The binder covered a mixed surface on its target, an Activator of Hsp90 ATPase homolog 1-like family protein from Bacilli: helices rich in methionines and aromatic residues, bordered by strands and acidic loops.

Target sequence: MKHIKKEFLLNCKPEEAWQLVVDRNKYEKWAFAFQEGSTYTGDMGLNETISFADGSGDGLVSKVVVFDPEKEIKFSFLGEVTSGKYVEVPAFADMLEHYIFEPVGNQTKMFVDVAMDDEYYDMMNEMWDQAGIELIKLSN

Starting nanobody (VHH): EVQLVESGGGLVQPGRSLTLSCAASGFPISNFPVGWYRQAPGKQRELVAAIFVEVTVYADSVKGRFTISRDNAKNSIYLQMNSLRPEDTALYYCAAWRYPLGDLYWGQGTQVTVSS

Folding the sequences together gives this model.
């Protein structure tokens, strides 16, 4: 299990930075950096189920385990949808995706911590760098 | 089943060129992040080049010499390697990633040896 840890200095206040994640329309404007059509279903809130999906609707099913508006959100992972069918994957419990938003003057420092199998690290690490570029653009 | 099969490696003199190919089967590579990695003996695997949605990235050591490309009609990924150096000697792997499912596909690798 490797951790991808990134810091992005966003040119907006935490309220606006938070919306880049919890507003689906805004999320899609930077999440395409991972893959065209990247989106999620579900409404962000503590203990809510959020499905991160590609354009086909297939993807990862998560649960929001930390939800502190404008400050912190953390996802744990439960399983996947493949060809429209949900399959629970208990090994995904070791995966996480964690965002922290810290005000810095009129800006926000966004911390990202994503834990995954070592095999996925190289590509996902590069994808997060590209996502960070898009997040910064959107914050202007 | 998903497969990535590299070809085009070989022994080549310094300063020469090679083109590596990677044929994908079992999925369309269009719109997926794709890349080339290499591993020299006794060293860790390193990213050489990758195509993401908005950008193409290269390792500093290959910028200006290598070009990655993708042909969606042939479901194939290429690496044009120009001005080859002995330090480019490595086993070269292609890779494709399907986000968010986390499916990561690797080829078996093709050997490139740059020597007099």
């Amino acid at each position: 299990m490797k951790h991808i840890k990134k810091e992005f200095l966003l040119n907006c206040k935490p309220e606006e930075a938070w919306q880049l994640v919890v507003d689906r329309n805004k999320y899609e404007k930077w999440a395409f950096a991972f893959q065209e059509g990247s989106t999620y279903t579900g409404d962000m809130g503590l203990n809510e189920t959020i499905s991160f999906a590609d354009g086909s609707g297939d993807g990862l099913v998560s649960k929001v385990v930390v939800f502190d508006p404008e400050k912190e959100i953390k996802f744990s992972f439960l399983g996947e949808v493949t060809s429209g069918k949900y399959v629970e994957v208990p090994a995904f419990a070791d995966m996480l995706e964690h965002y922290i938003f810290e005000p810095v003057g009129n800006q926000t420092k966004m911390f990202v911590d994503v834990a995954m199998d070592d095999e996925y690290y190289d590509m996902m690490n590069e994808m997060w760098d590209q996502a960070g570029i898009e997040l910064i653009k959107l914050s202007n | 089943e998903v497969q990535l099969v590299e070809s085009g490696g070989g022994l080549v003199q310094p300063g020469r060129s090679l083109t590596l190919s990677c044929a994908a089967s079992g999925f369309p590579i269009s719109n997926f992040p794709v890349g080339w990695y290499r591993q020299a003996p006794g060293k860790q695997r390193e990213l050489v080049a990758a195509i993401f949605v908005e950008v193409t990235v290269y390792a500093d050591s290959v910028k200006g010499r290598f070009t990655i490309s993708r042909d969606n009609a042939k479901n194939s990924i290429y690496l044009q390697m120009n001005s080859l150096r002995p330090e480019d000697t490595a086993l070269y792997y292609c890779a494709a990633w399907r986000y968010p499912l986390g499916d990561l596909y690797w080829g078996q690798g093709t050997q490139v040896t740059v020597s007099s």

Every structure here, and every rise, fall or lack of change in binding, was estimated by computation rather than measured. Numbering runs sequentially along each chain, without an antibody scheme.

The first step substituted V to R at position 53 in CDR2, where valine rested against target F32 and Q35. Computed binding went up. Arginine hydrogen-bonded to the backbone of target F32 and formed a salt bridge with target E36, so its reach and positive charge probably suited this acidic edge. This design became the baseline, the best so far, on which the next step built.

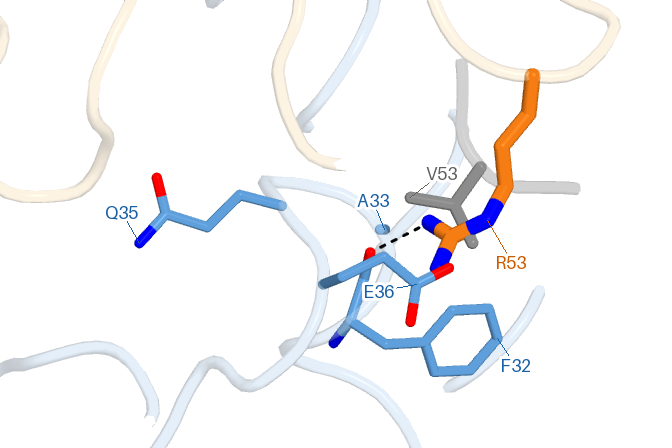
V to R at position 53, with the old side chain gray, the new one orange, and target F32, A33, Q35 and E36 blue. Dashes in these pictures mark polar contacts in a single prediction; only those that persist from model to model count as bonds in the text.

Next came L to T at position 101 in CDR3, where leucine lay against target G59 and L60. The variant was expected to be a weaker binder and was dropped. Threonine only grazed target L60, suggesting that nonpolar contact was lost with nothing to replace it.

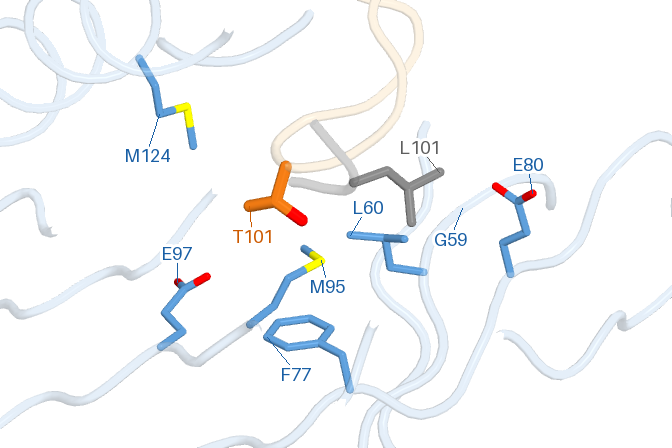
L to T at position 101, near target G59, L60 and E80.

The third step combined P to E at position 33 in CDR1 with Y to T at position 99 and L to Y at position 101 in CDR3. Proline had touched target M123; tyrosine, target F34, Q35, E97 and M124; and leucine, target G59 and L60. Computed binding went down sharply, and the baseline stood. The variant could not be placed reliably on the target, so no contacts explained the loss.

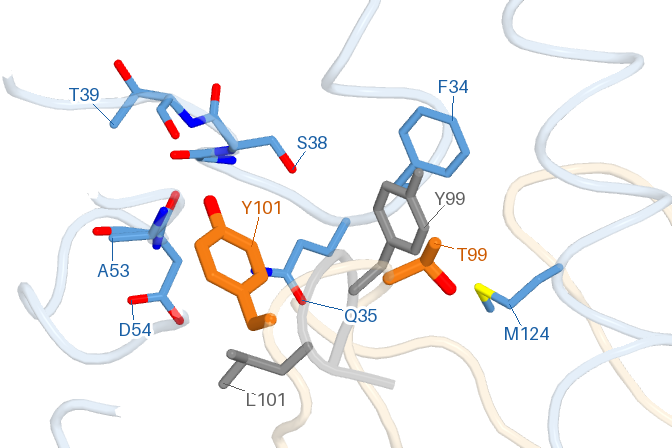
Y to T at position 99 and L to Y at position 101, overlaid on the earlier pose near target F34, Q35 and M124.

Within CDR3, P to A at position 100 was paired with G to L at position 102. Proline had leaned on target F52, and glycine's backbone had hydrogen-bonded to target Y120. Computed binding stayed about level, and neither substitution was kept. Leucine preserved that bond and reached target M95, while alanine merely brushed target Q35. A gain and a loss may have cancelled.

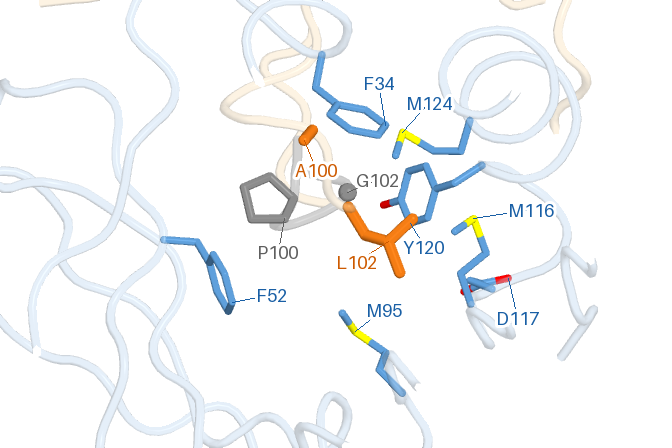
P to A at position 100 and G to L at position 102, near target F52, M95 and Y120.

N to T at position 31 replaced a CDR1 residue that lay against target E36, hydrogen-bonded backbone to backbone. The result was expected to be a weaker binder and was set aside. Threonine hardly met target Q35 and E36, and binder framework residues Y37 and R45 lost their hold on target E119, perhaps reflecting a change in seating.

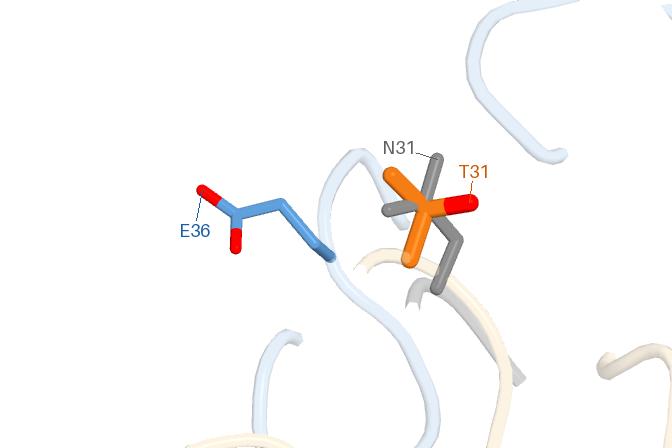
N to T at position 31, beside target E36.

The sixth step joined V to I at position 55 in CDR2 with L to T at position 101. Valine had contacted target E126, M127 and Q130, and leucine target G59 and L60. Computed binding went down steeply, leaving the baseline unchanged. No dependable complex emerged to show why.

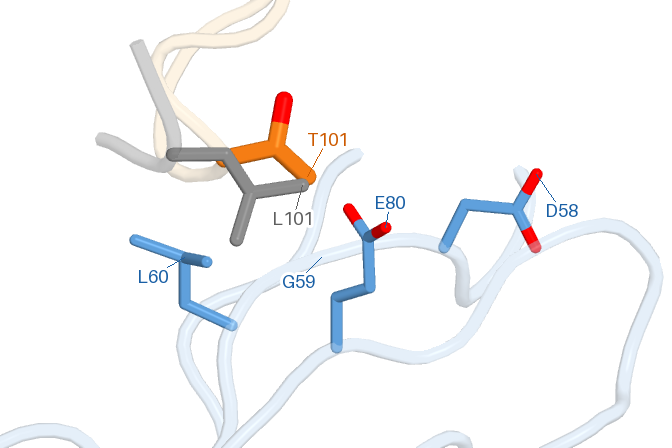
L to T at position 101, near target D58, G59 and L60.

The following step combined N to T at position 31, L to T at position 101 and G to L at position 102. Asparagine had met target E36, leucine target G59 and L60, and glycine target Y120. This design was expected to be a much stronger binder and became the baseline. The nanobody shifted, and its L102 nestled among target L60, F92, M95 and Y120, with backbone hydrogen bonds to target E80 and Y120. Binder T101 met target D58, while binder T31 skimmed target Q35. Filling the hydrophobic patch plausibly helped, but the credit belonged to the combination: each threonine alone had lowered computed binding, and the leucine had been part of a neutral pair.

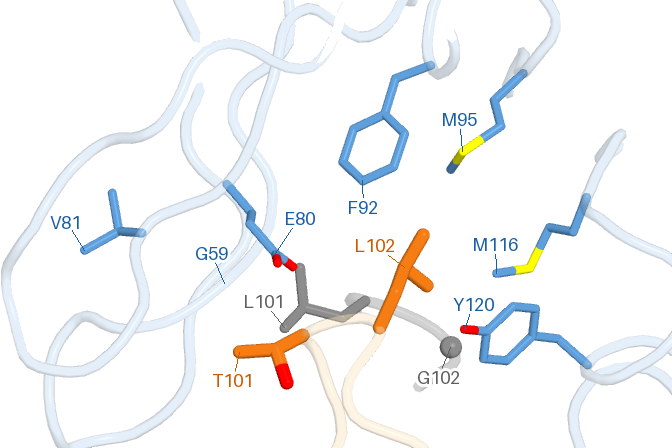
G to L at position 102 and L to T at position 101, with the old binder overlaid on the new pose near target F92, M95 and Y120.

V to I at position 55 was then tried alone, where valine now touched only target Q130. Computed binding went down, so valine stayed. Isoleucine added contact with target E126, but binder Y99 parted from target M127. The extra bulk may have disturbed packing along this helix.

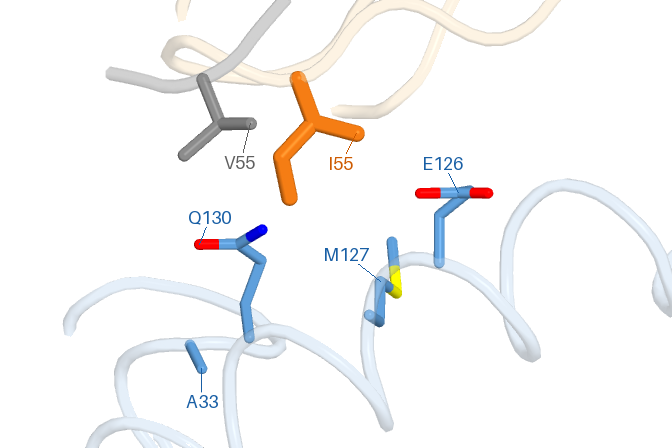
V to I at position 55, near target E126, M127 and Q130.

The ninth step made F to Y at position 52 in CDR2 and L to F at position 102. Phenylalanine had rested on target E126, M127 and Q130, and leucine in the hydrophobic patch. The pair was expected to give a far weaker binder and was discarded. Tyrosine turned toward target F34 and Q35 and hydrogen-bonded to the backbone of target E36. Binder F102 lost target L60, E80, F92 and M95. Either rearrangement could have been costly.

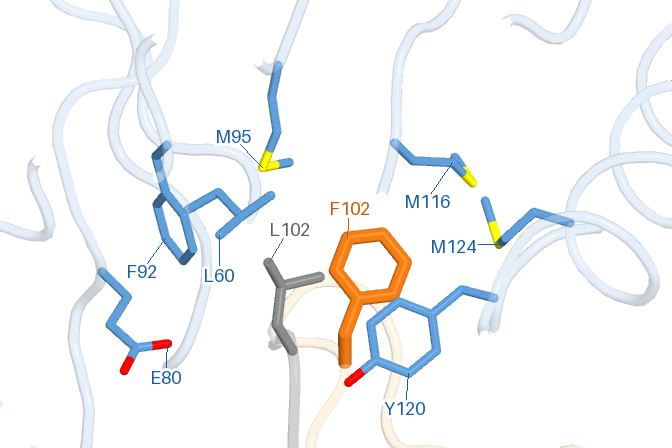
L to F at position 102, among target L60, F92, M95 and Y120.

Y to H at position 99 came next, together with L to F at position 102. Tyrosine had spanned target F34, Q35, M124 and M127, while leucine occupied its patch. Computed binding went down a long way, and both were rejected. Histidine lost both methionines, and phenylalanine missed target F92 and E80. Perhaps one ring was too small and the other too rigid, though their effects were not separated.

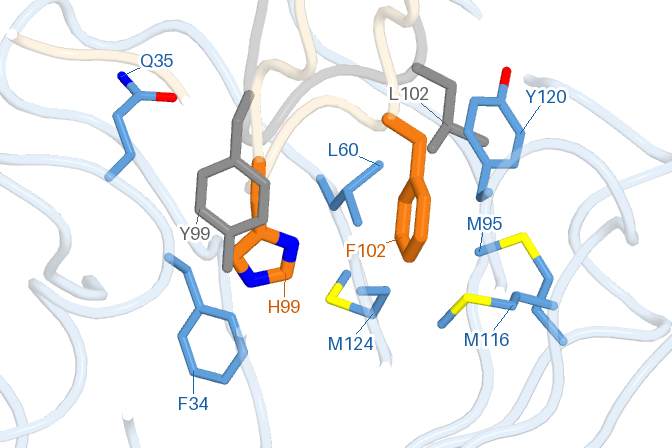
Y to H at position 99 and L to F at position 102, near target F34, M95 and Y120.

Y to V at position 99 changed only that tyrosine, between target F34 and the methionines. A much weaker binder was expected, so tyrosine remained. Valine still reached target F34, M124 and M127 and kept the backbone hydrogen bond to target Q35, but no longer packed against that residue. A small branched side chain probably could not cover as much surface as the ring.

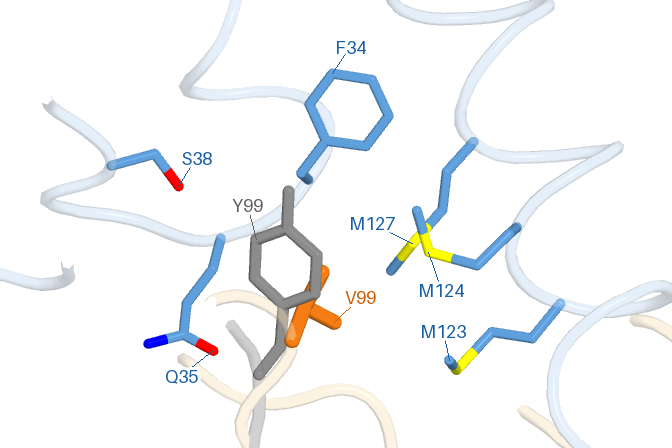
Y to V at position 99, near target F34, Q35, M124 and M127.

The twelfth step was R to Y at position 98 in CDR3, where arginine formed salt bridges with target D54 and D58 and a hydrogen bond with target S56. Computed binding went down heavily, and arginine was retained. Of these partners, tyrosine held only D58, through packing and a hydrogen bond. This acidic loop apparently favored a positive charge.

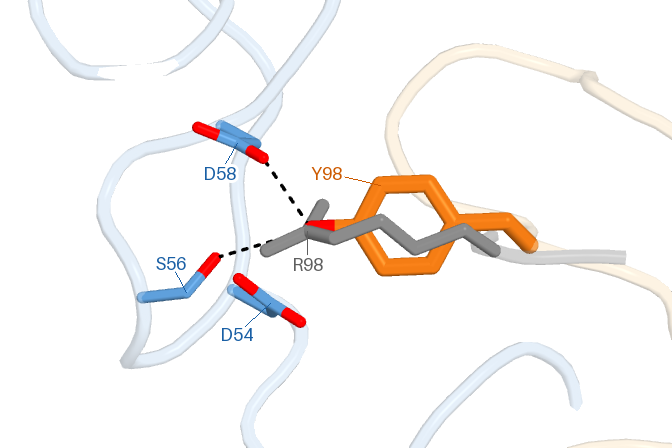
R to Y at position 98, facing target D54, S56 and D58.

Another step combined R to G at position 53, Y to F at position 99 and L to G at position 102. Arginine had engaged target F32, A33 and E36, tyrosine the surface around target F34, and leucine the hydrophobic patch. The variant was expected to be a far weaker binder and went no further. Binder G53 made no lasting contact, F99 lost target M127, and binder G102 kept only its bond to target Y120. Removing two side chains probably hurt, obscuring any role of the tyrosine hydroxyl.

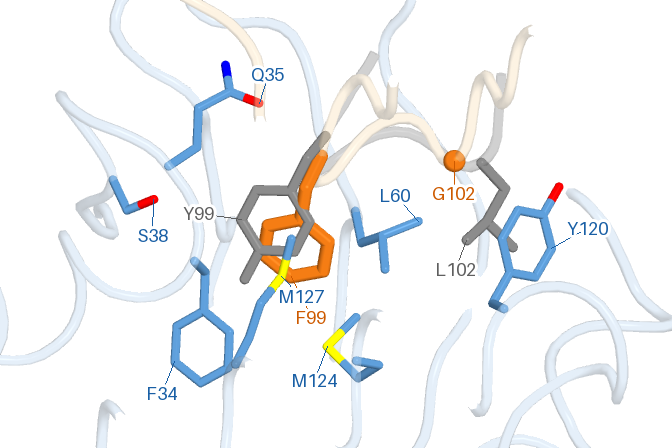
Y to F at position 99 and L to G at position 102, near target F34, L60 and Y120.

F to H at position 52 was then coupled with V to I at position 55. Phenylalanine had lain along target E126, M127 and Q130, and valine against target Q130. Computed binding went up, giving a new baseline. Histidine hydrogen-bonded to the backbone of target F34 and touched target M123 and M127, while isoleucine spread across target M123, E126, M127 and Q130. Since isoleucine alone had been unfavorable, the smaller, polar histidine may have made room for it.

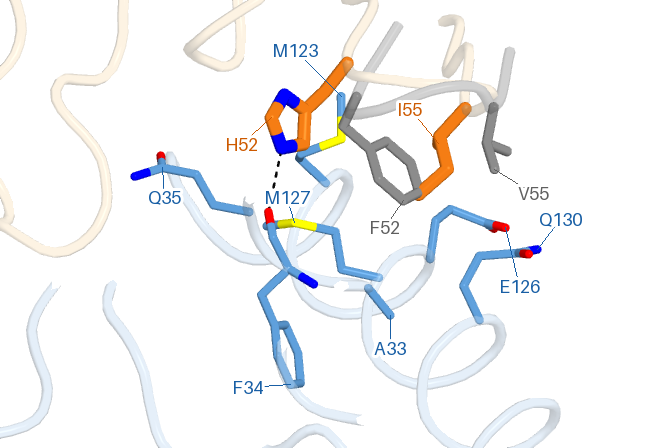
F to H at position 52 and V to I at position 55, near target F34, M123 and M127.

P to V at position 33 altered the CDR1 residue resting on target M123. The design was expected to be a stronger binder, and valine was kept. It touched the same methionine, so local contacts did not explain the gain. Elsewhere, binder Y37 gained packing with target E119 and binder L102 with target L60, though other contacts lapsed. Releasing proline's backbone constraint may have let the nanobody settle.

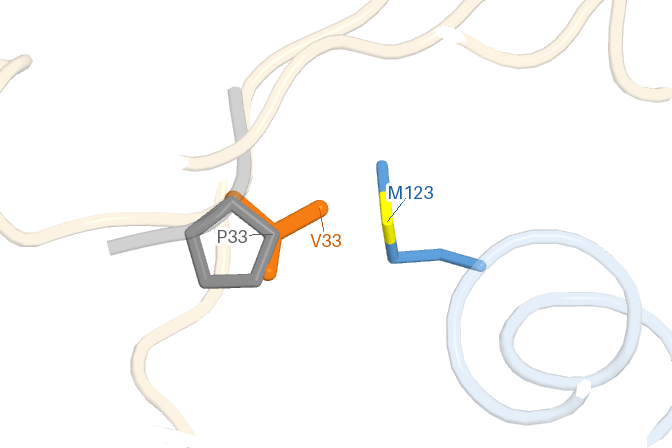
P to V at position 33, beside target M123.

That design was the best overall, with a confidently modelled interface, and was expected to be a much stronger binder than the start.

Final sequence: EVQLVESGGGLVQPGRSLTLSCAASGFPISTFVVGWYRQAPGKQRELVAAIHREITVYADSVKGRFTISRDNAKNSIYLQMNSLRPEDTALYYCAAWRYPTLDLYWGQGTQVTVSS

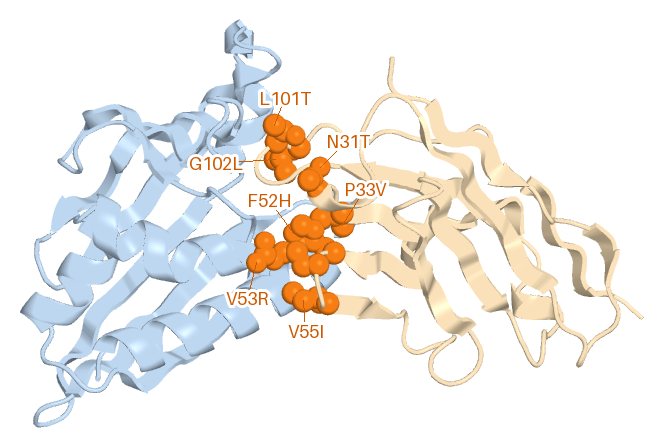
The final complex, with the target pale blue, the binder pale orange, and side chains that differ from the start as orange spheres.

Overall, the predictions favored a CDR3 with a positive charge at position 98 for target D54 and D58, a large aromatic at 99 for target F34 and M124, and leucine at 102 for the patch around target F92 and M95, accompanied by threonines at 31 and 101. Binder W97 and L104 also packed against target Y120 but were never varied. In CDR2, they favored arginine at 53 for target E36 and histidine at 52 paired with isoleucine at 55 along the methionine-rich helix; in CDR1, they favored valine at 33. They argued against removing the charge at 98 or shrinking 99 and, less conclusively, against phenylalanine or glycine at 102. Substitutions at 31, 55 and 101 that lowered computed binding alone were favored only in particular combinations.